Tuning a nanobody against bacterial single-stranded DNA-binding protein

An aspartate stands out as the only acidic residue in this site on bacterial single-stranded DNA-binding protein, where a short stretch of strand lies beside a helix. All structures and outcomes here come from computational prediction, and real binding may differ.

The target sequence is: MNALKNHVQLIGNLGQDPEIKQLESGKTLAKFSLATTESYKNKKGEYVNDTQWHSIIAWDNLAQIAEKYLHKGKQVALVGKLNHRQYEDKEGIKRYVTEIVASDLMMLGKREPATEDELPF

The starting nanobody is: EVQLVESGGGLVQPGGSLTLSCAASGFTFEIYNMAWYRQAPGKKRELVAGINFGGNTNYMDSVKGRFTISRDNAKNSVYLQMNSLRAEDTAVYYCATSSRISVGAGLPESSYDLWGQGTLVTVSS

This is the structural model for those sequences.
Amino acid sequence: MNALKNHVQLIGNLGQDPEIKQLESGKTLAKFSLATTESYKNKKGEYVNDTQWHSIIAWDNLAQIAEKYLHKGKQVALVGKLNHRQYEDKEGIKRYVTEIVASDLMMLGKREPATEDELPF
Amino acid sequence: EVQLVESGGGLVQPGGSLTLSCAASGFTFEIYNMAWYRQAPGKKRELVAGINFGGNTNYMDSVKGRFTISRDNAKNSVYLQMNSLRAEDTAVYYCATSSRISVGAGLPESSYDLWGQGTLVTVSS
Repeated sequence: MNALKNHVQLIGNLGQDPEIKQLESGKTLAKFSLATTESYKNKKGEYVNDTQWHSIIAWDNLAQIAEKYLHKGKQVALVGKLNHRQYEDKEGIKRYVTEIVASDLMMLGKREPATEDELPF
Repeated sequence: EVQLVESGGGLVQPGGSLTLSCAASGFTFEIYNMAWYRQAPGKKRELVAGINFGGNTNYMDSVKGRFTISRDNAKNSVYLQMNSLRAEDTAVYYCATSSRISVGAGLPESSYDLWGQGTLVTVSS
């Protein structure tokens, strides 16, 4: 098991509902952003937030779970791998992106009582 | 009430077959990984087979080719089909689930946080 080679663990909140794409290969792709926020007290004694945004990719059956059960604001814990890739934008400029390909997901937070109860585990 | 209930255990002759069932209630079954564990008297509990939310499976070496794990999300159930049973398969079999949803390799035992009561399988030699 090569858990130390490429391993990311995040807890955060979705920035938007997942975007779903069906590829010609038959694969399903879900994309969403995840915000991780740390609060700290600055030198003036003021509380400030440091928010980092992470691009998350989920494939196939995990993508279907994301589509059905994840939405803007939902808190999740996830495990994945960093994937660095390159592409050319519409202007022919080479761009570099870092995405996290999710392999594990745990839905956190309470569900609204008017829907199904969800156990946080 | 959130629970897992195993059934289908019993006495069987070596070389025989048995199907275990595990009925789940009180949670969204279709999205969670499921597993069968077993424990023989005086031995540590060991993974027998796991199945993730997408139907991907894993098996311990000694049961590979003889046992088949499957799930039916419409019935909130997971099954273990056991063929070519041997005396060393005698154990209490437990159904378990984890709140950790995983696409890949089996989960560590500690990640399984809901367990059934167990069903006894005895293979008489």

Numbering runs sequentially along each chain. Initially, the binder's CDR3 follows the target strand from S103 through that aspartate, D104, to L105, while CDR1 and CDR2 meet the target's helical residues between N61 and Y69. Each variant makes substitutions in the parent sequence, the best binder so far.

Does S to N at position 102 strengthen or weaken the complex? It is predicted to weaken it greatly. The CDR3 serine hydrogen-bonds to target D104, whereas the variant has no reliable placement. Asparagine can also donate hydrogen bonds, so its geometry may be the obstacle.

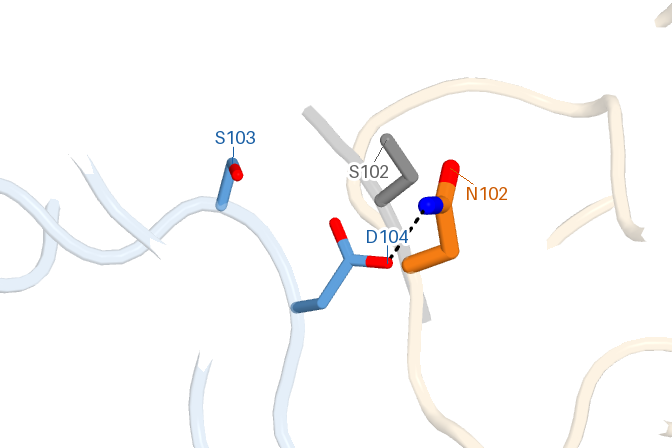
S to N at position 102, with the old side chain gray, the new one orange, and target S103 and D104 blue. The close-ups each come from a single predicted structure, whose polar contacts are dashed; the text follows the consensus of the predictions, so the two can differ.

Is binding lost with F to P at position 53 and S to E at position 99? Yes, predicted binding declines. In CDR2, phenylalanine covers target N61, L62 and I65, while proline reaches only I65. In CDR3, serine merely grazes the target, while glutamate meets target M106 and forms a salt bridge with R111. Binder I101 also gains target L62, but these additions apparently cannot replace the aromatic ring.

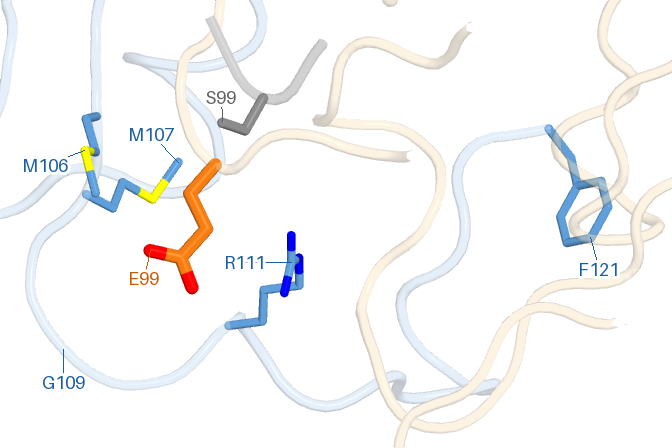
S to E at position 99, with target M106, M107 and R111.

What is the impact of V to N at position 103 on binding strength? Computed binding strength decreases. This CDR3 valine rests against target L62 and pairs backbones with target S103. The variant's position is uncertain, perhaps because a polar amide makes a poor neighbour for leucine.

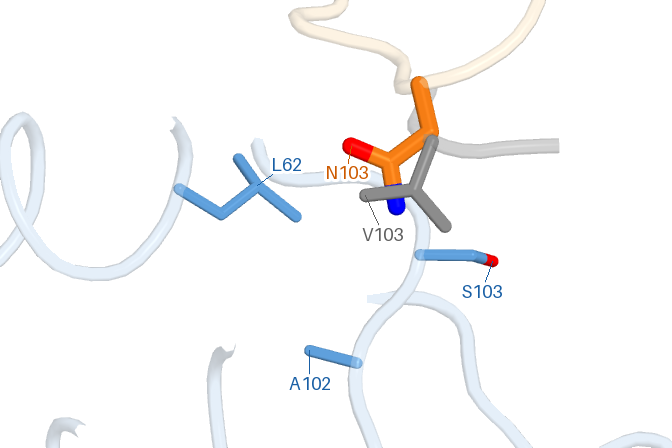
V to N at position 103, with target L62, A102 and S103.

Do V to I at position 103 and D to S at position 113 strengthen or weaken the complex? They strengthen the modelled complex, and this variant becomes the parent sequence. Isoleucine keeps valine's contacts, and CDR3's S113 meets target F121, where aspartate had no stable partner. The binder shifts, bringing its F27 and Y32 against target L119 and letting its T28 hydrogen-bond to the target D117 backbone. Neither substitution can be credited alone.

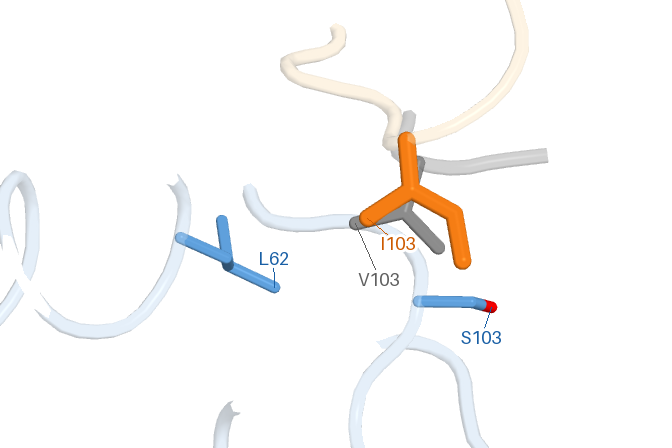
V to I at position 103, with target L62 and S103.

Is binding lost with F to P at position 53 alone? Yes, expected binding declines sharply. Proline again keeps target I65 and gives up N61 and L62. Although binder I101 picks up L62, the smaller ring probably leaves the helix less well covered.

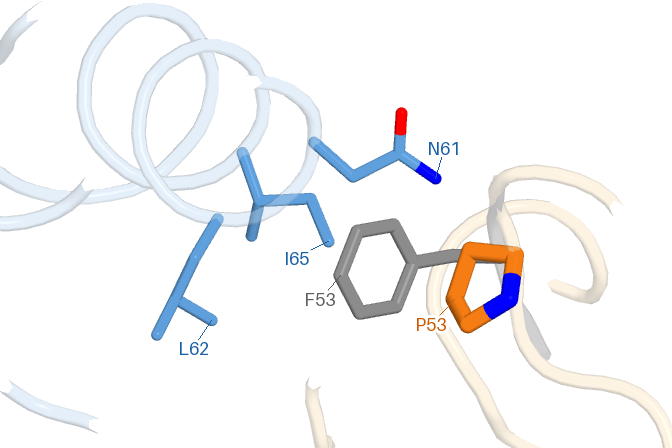
F to P at position 53, with target N61, L62 and I65.

How does S to N at position 99 affect binding strength? Predicted strength is about the same, so the parent sequence stays. Serine now touches target L119 and F121, while asparagine touches M106 and F121, seemingly an even trade.

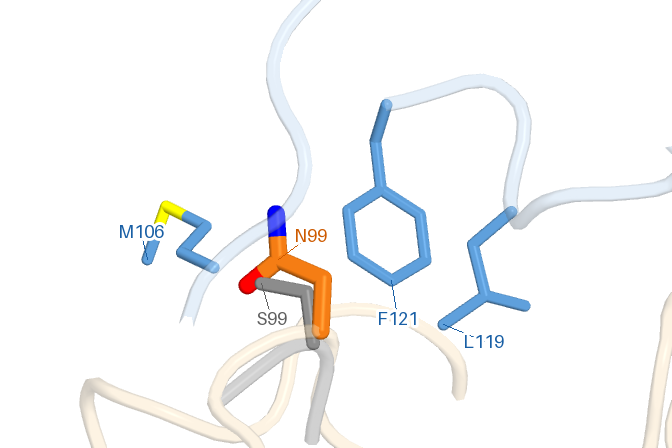
S to N at position 99, with target M106, L119 and F121.

Do F to P at position 53 and S to E at position 99 strengthen or weaken the current complex? They are predicted to weaken it, though less than proline alone. Proline retains only target I65, and glutamate exchanges serine's contacts with target L119 and F121 for a light brush against L105 and M106. The binder moves, and CDR1 loses target D117 and L119.

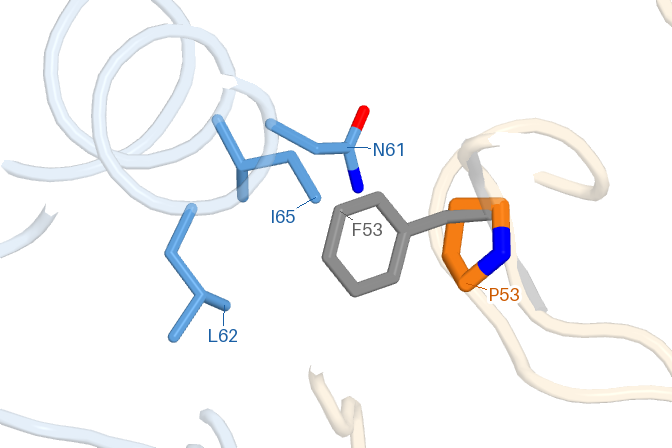
F to P at position 53, with target N61, L62 and I65.

Is binding lost with T to V at position 28, Y to R at position 32, F to P at position 53 and S to E at position 99? No, predicted binding is gained, and all four enter the parent sequence. In the shifted complex, V28 keeps target Y69 but lacks the hydroxyl that bonded to target D117. Binder positions 27 and 32 lose target L119, and P53 and E99 behave as in the previous variant. That comparison credits the two CDR1 substitutions jointly, although the contacts, mostly losses, do not explain the gain.

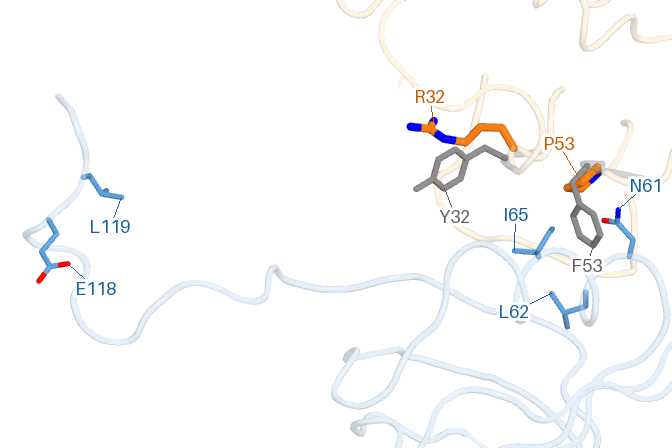
F to P at position 53 and Y to R at position 32, with target N61, L62, I65, E118 and L119.

What does G to D at position 54 do to binding strength? Computed strength falls steeply. This CDR2 glycine hydrogen-bonds through its backbone to target N61. Aspartate touches N61 without that bond, and binder P53 loses target I65. The loop may need a backbone shape that glycine adopts most easily.

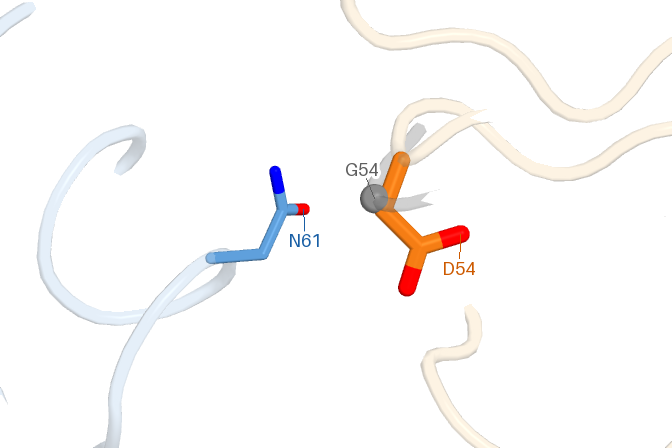
G to D at position 54, with target N61.

Do P to V at position 53 and I to V at position 101 strengthen or weaken the complex? They weaken it markedly in the prediction. V53 touches target I65 as proline does. In CDR3, V101 keeps the backbone bond and packing with target L105 but trades I65 for L62. Isoleucine's extra carbon may matter for reaching I65, though either substitution could be responsible.

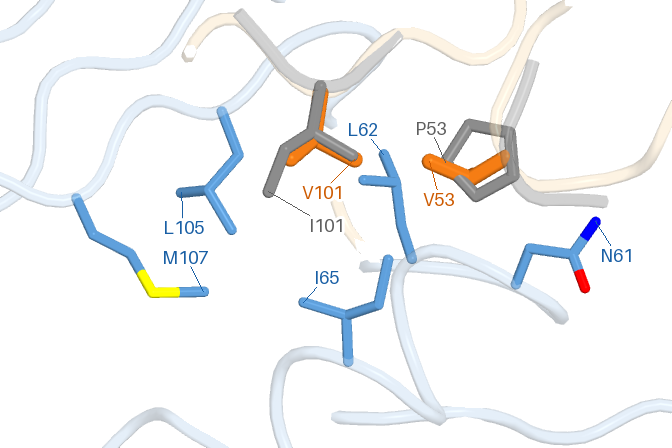
I to V at position 101 and P to V at position 53, with target L62, I65 and L105.

Is binding lost with G to K at position 54? Yes, modelled binding declines severely. Glycine bonds to target N61, while the lysine variant finds no dependable arrangement. Since both charges fare badly, the likely problem is having a side chain here at all.

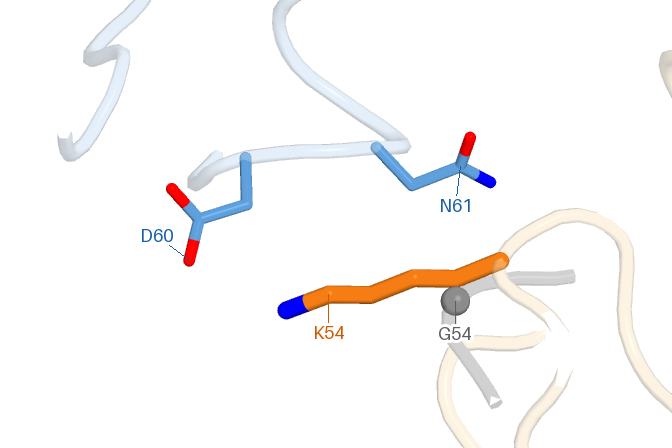
G to K at position 54, with target D60 and N61.

What is the impact of E to D at position 30, G to L at position 54, E to N at position 99 and I to V at position 101? Expected binding strength decreases greatly. In the parent sequence, CDR1's E30 forms a salt bridge with target K68 and a hydrogen bond with Y69, and the other three positions meet target N61, I65 and the strand. The variant cannot be placed reliably. Losing glycine is a plausible cause, but the effects cannot be separated.

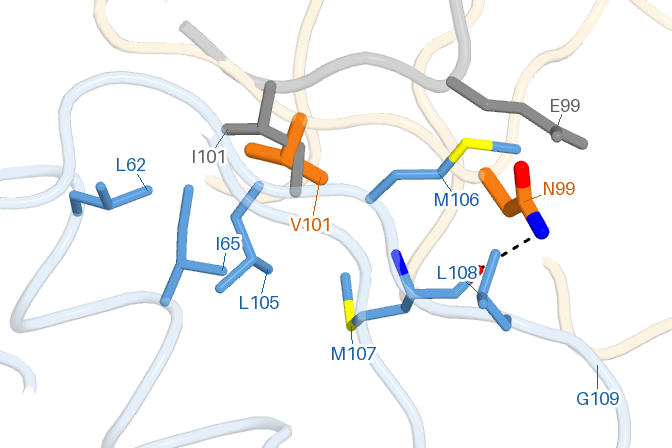
I to V at position 101 and E to N at position 99, with target I65, L105 and M106.

Do I to F at position 101 and I to L at position 103 strengthen or weaken the complex? They are computed to weaken it greatly. Both isoleucines pair backbones with the target strand while touching the helix, at I65 and L62 respectively. The replacements are also hydrophobic yet give no convincing complex, suggesting that shape matters.

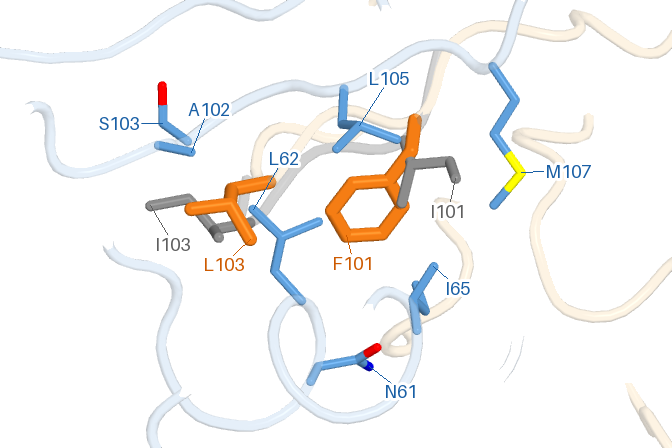
I to F at position 101 and I to L at position 103, with target L62, I65, S103 and L105.

Is binding lost with I to Y at position 31? Yes, predicted binding drops sharply. This CDR1 isoleucine nestles against target I65 and Y69. With tyrosine the docking becomes uncertain, possibly because the ring is too large for that space.

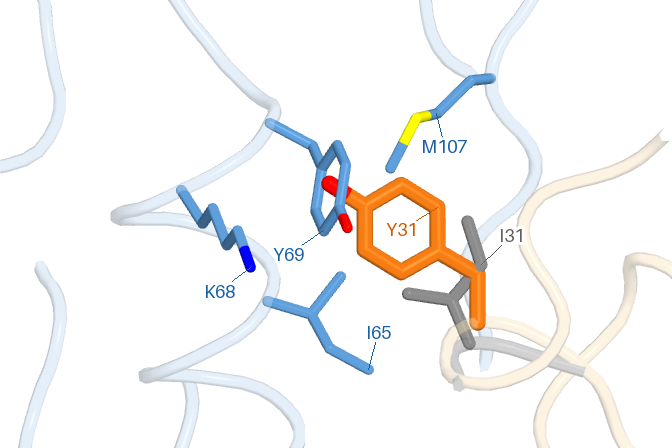
I to Y at position 31, laid onto the parent's pose, with target I65, K68, Y69 and M107.

How does S to R at position 102 affect binding strength? Modelled strength decreases. Arginine replaces serine's hydrogen bond to target D104 with packing and a salt bridge. These contacts look favourable and do not explain the decline, though immobilising a long side chain may carry a cost.

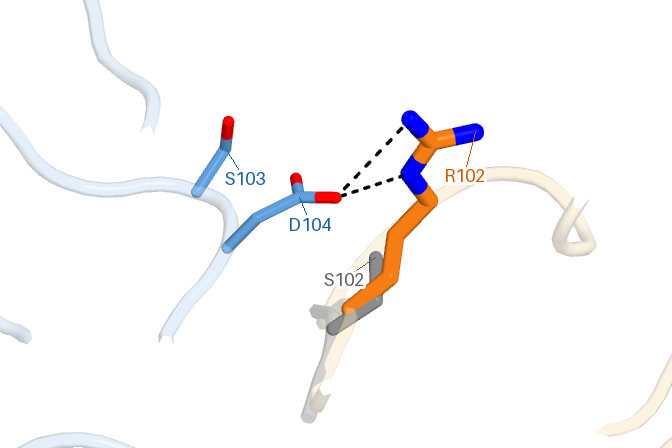
S to R at position 102, with target S103 and D104.

Do I to L at position 103 and L to T at position 107 strengthen or weaken the complex? They are expected to weaken it severely. In CDR3, I103 holds target L62 and S103, while L107 only skims target D104. The variant has no trustworthy placement. Both variants with leucine at 103 fare badly, which casts suspicion on it without isolating it.

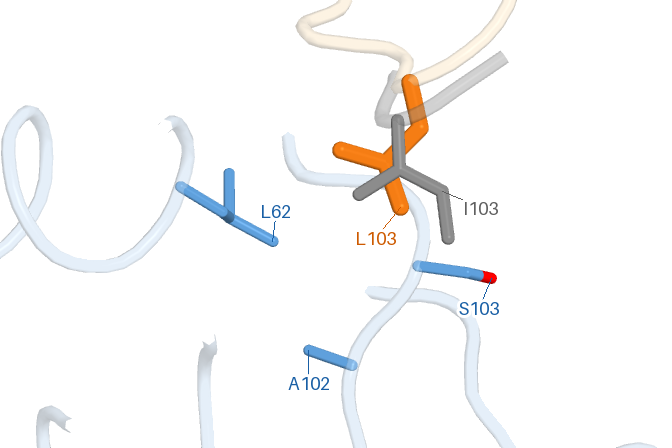
I to L at position 103, with target L62, A102 and S103.

Is binding lost with G to N at position 104? No, predicted binding is gained, and the substitution is kept. Neither residue at this CDR3 position touches the target consistently, so contacts offer no explanation. Asparagine might help by making the loop less flexible.

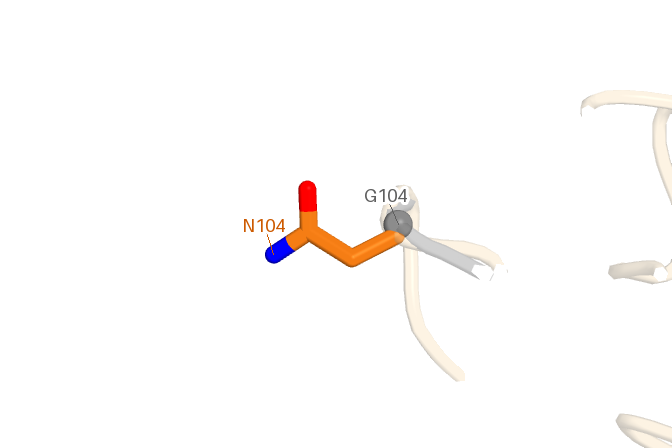
G to N at position 104, with no target residue near enough to draw.

This variant is the best overall and is predicted to bind far better than the starting nanobody. It carries V28, R32, P53, E99, I103, N104 and S113.

Its sequence is: EVQLVESGGGLVQPGGSLTLSCAASGFVFEIRNMAWYRQAPGKKRELVAGINPGGNTNYMDSVKGRFTISRDNAKNSVYLQMNSLRAEDTAVYYCATSERISINAGLPESSYSLWGQGTLVTVSS

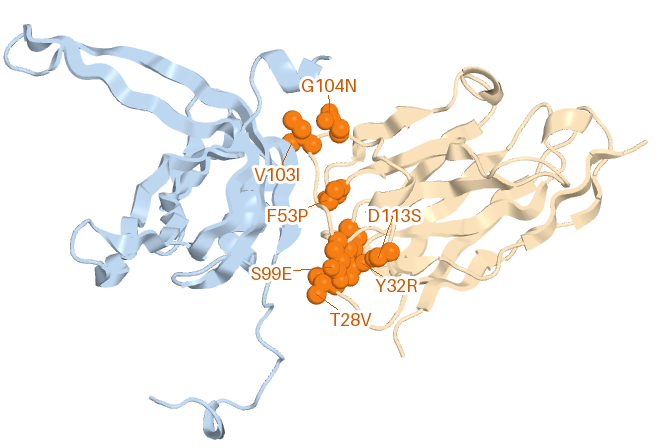
The final complex, with the target pale blue, the binder pale orange and the substituted side chains as orange spheres.

The predictions favour a binder whose CDR3 pairs backbones with target L105 and S103 through beta-branched hydrophobic residues: isoleucine at 101, and isoleucine or valine at 103. Target D104 takes a salt bridge from binder R100 and a hydrogen bond from the small S102. Along the target helix, binder V28 and I31 supply nonpolar packing against Y69, with I31 also reaching I65 and the strand's M107. Binder E30 complements target K68, and the backbone of binder G54 bonds to target N61.

The predictions disfavour replacing the binder's G54 or S102, or placing tyrosine at 31 or asparagine at 103. Valine or phenylalanine at 101 and leucine at 103 are also suspect, though tested only in combinations. At 53, phenylalanine covers more of the helix, and proline appears in an improved binder only alongside V28, R32 and E99, so such substitutions are best judged together.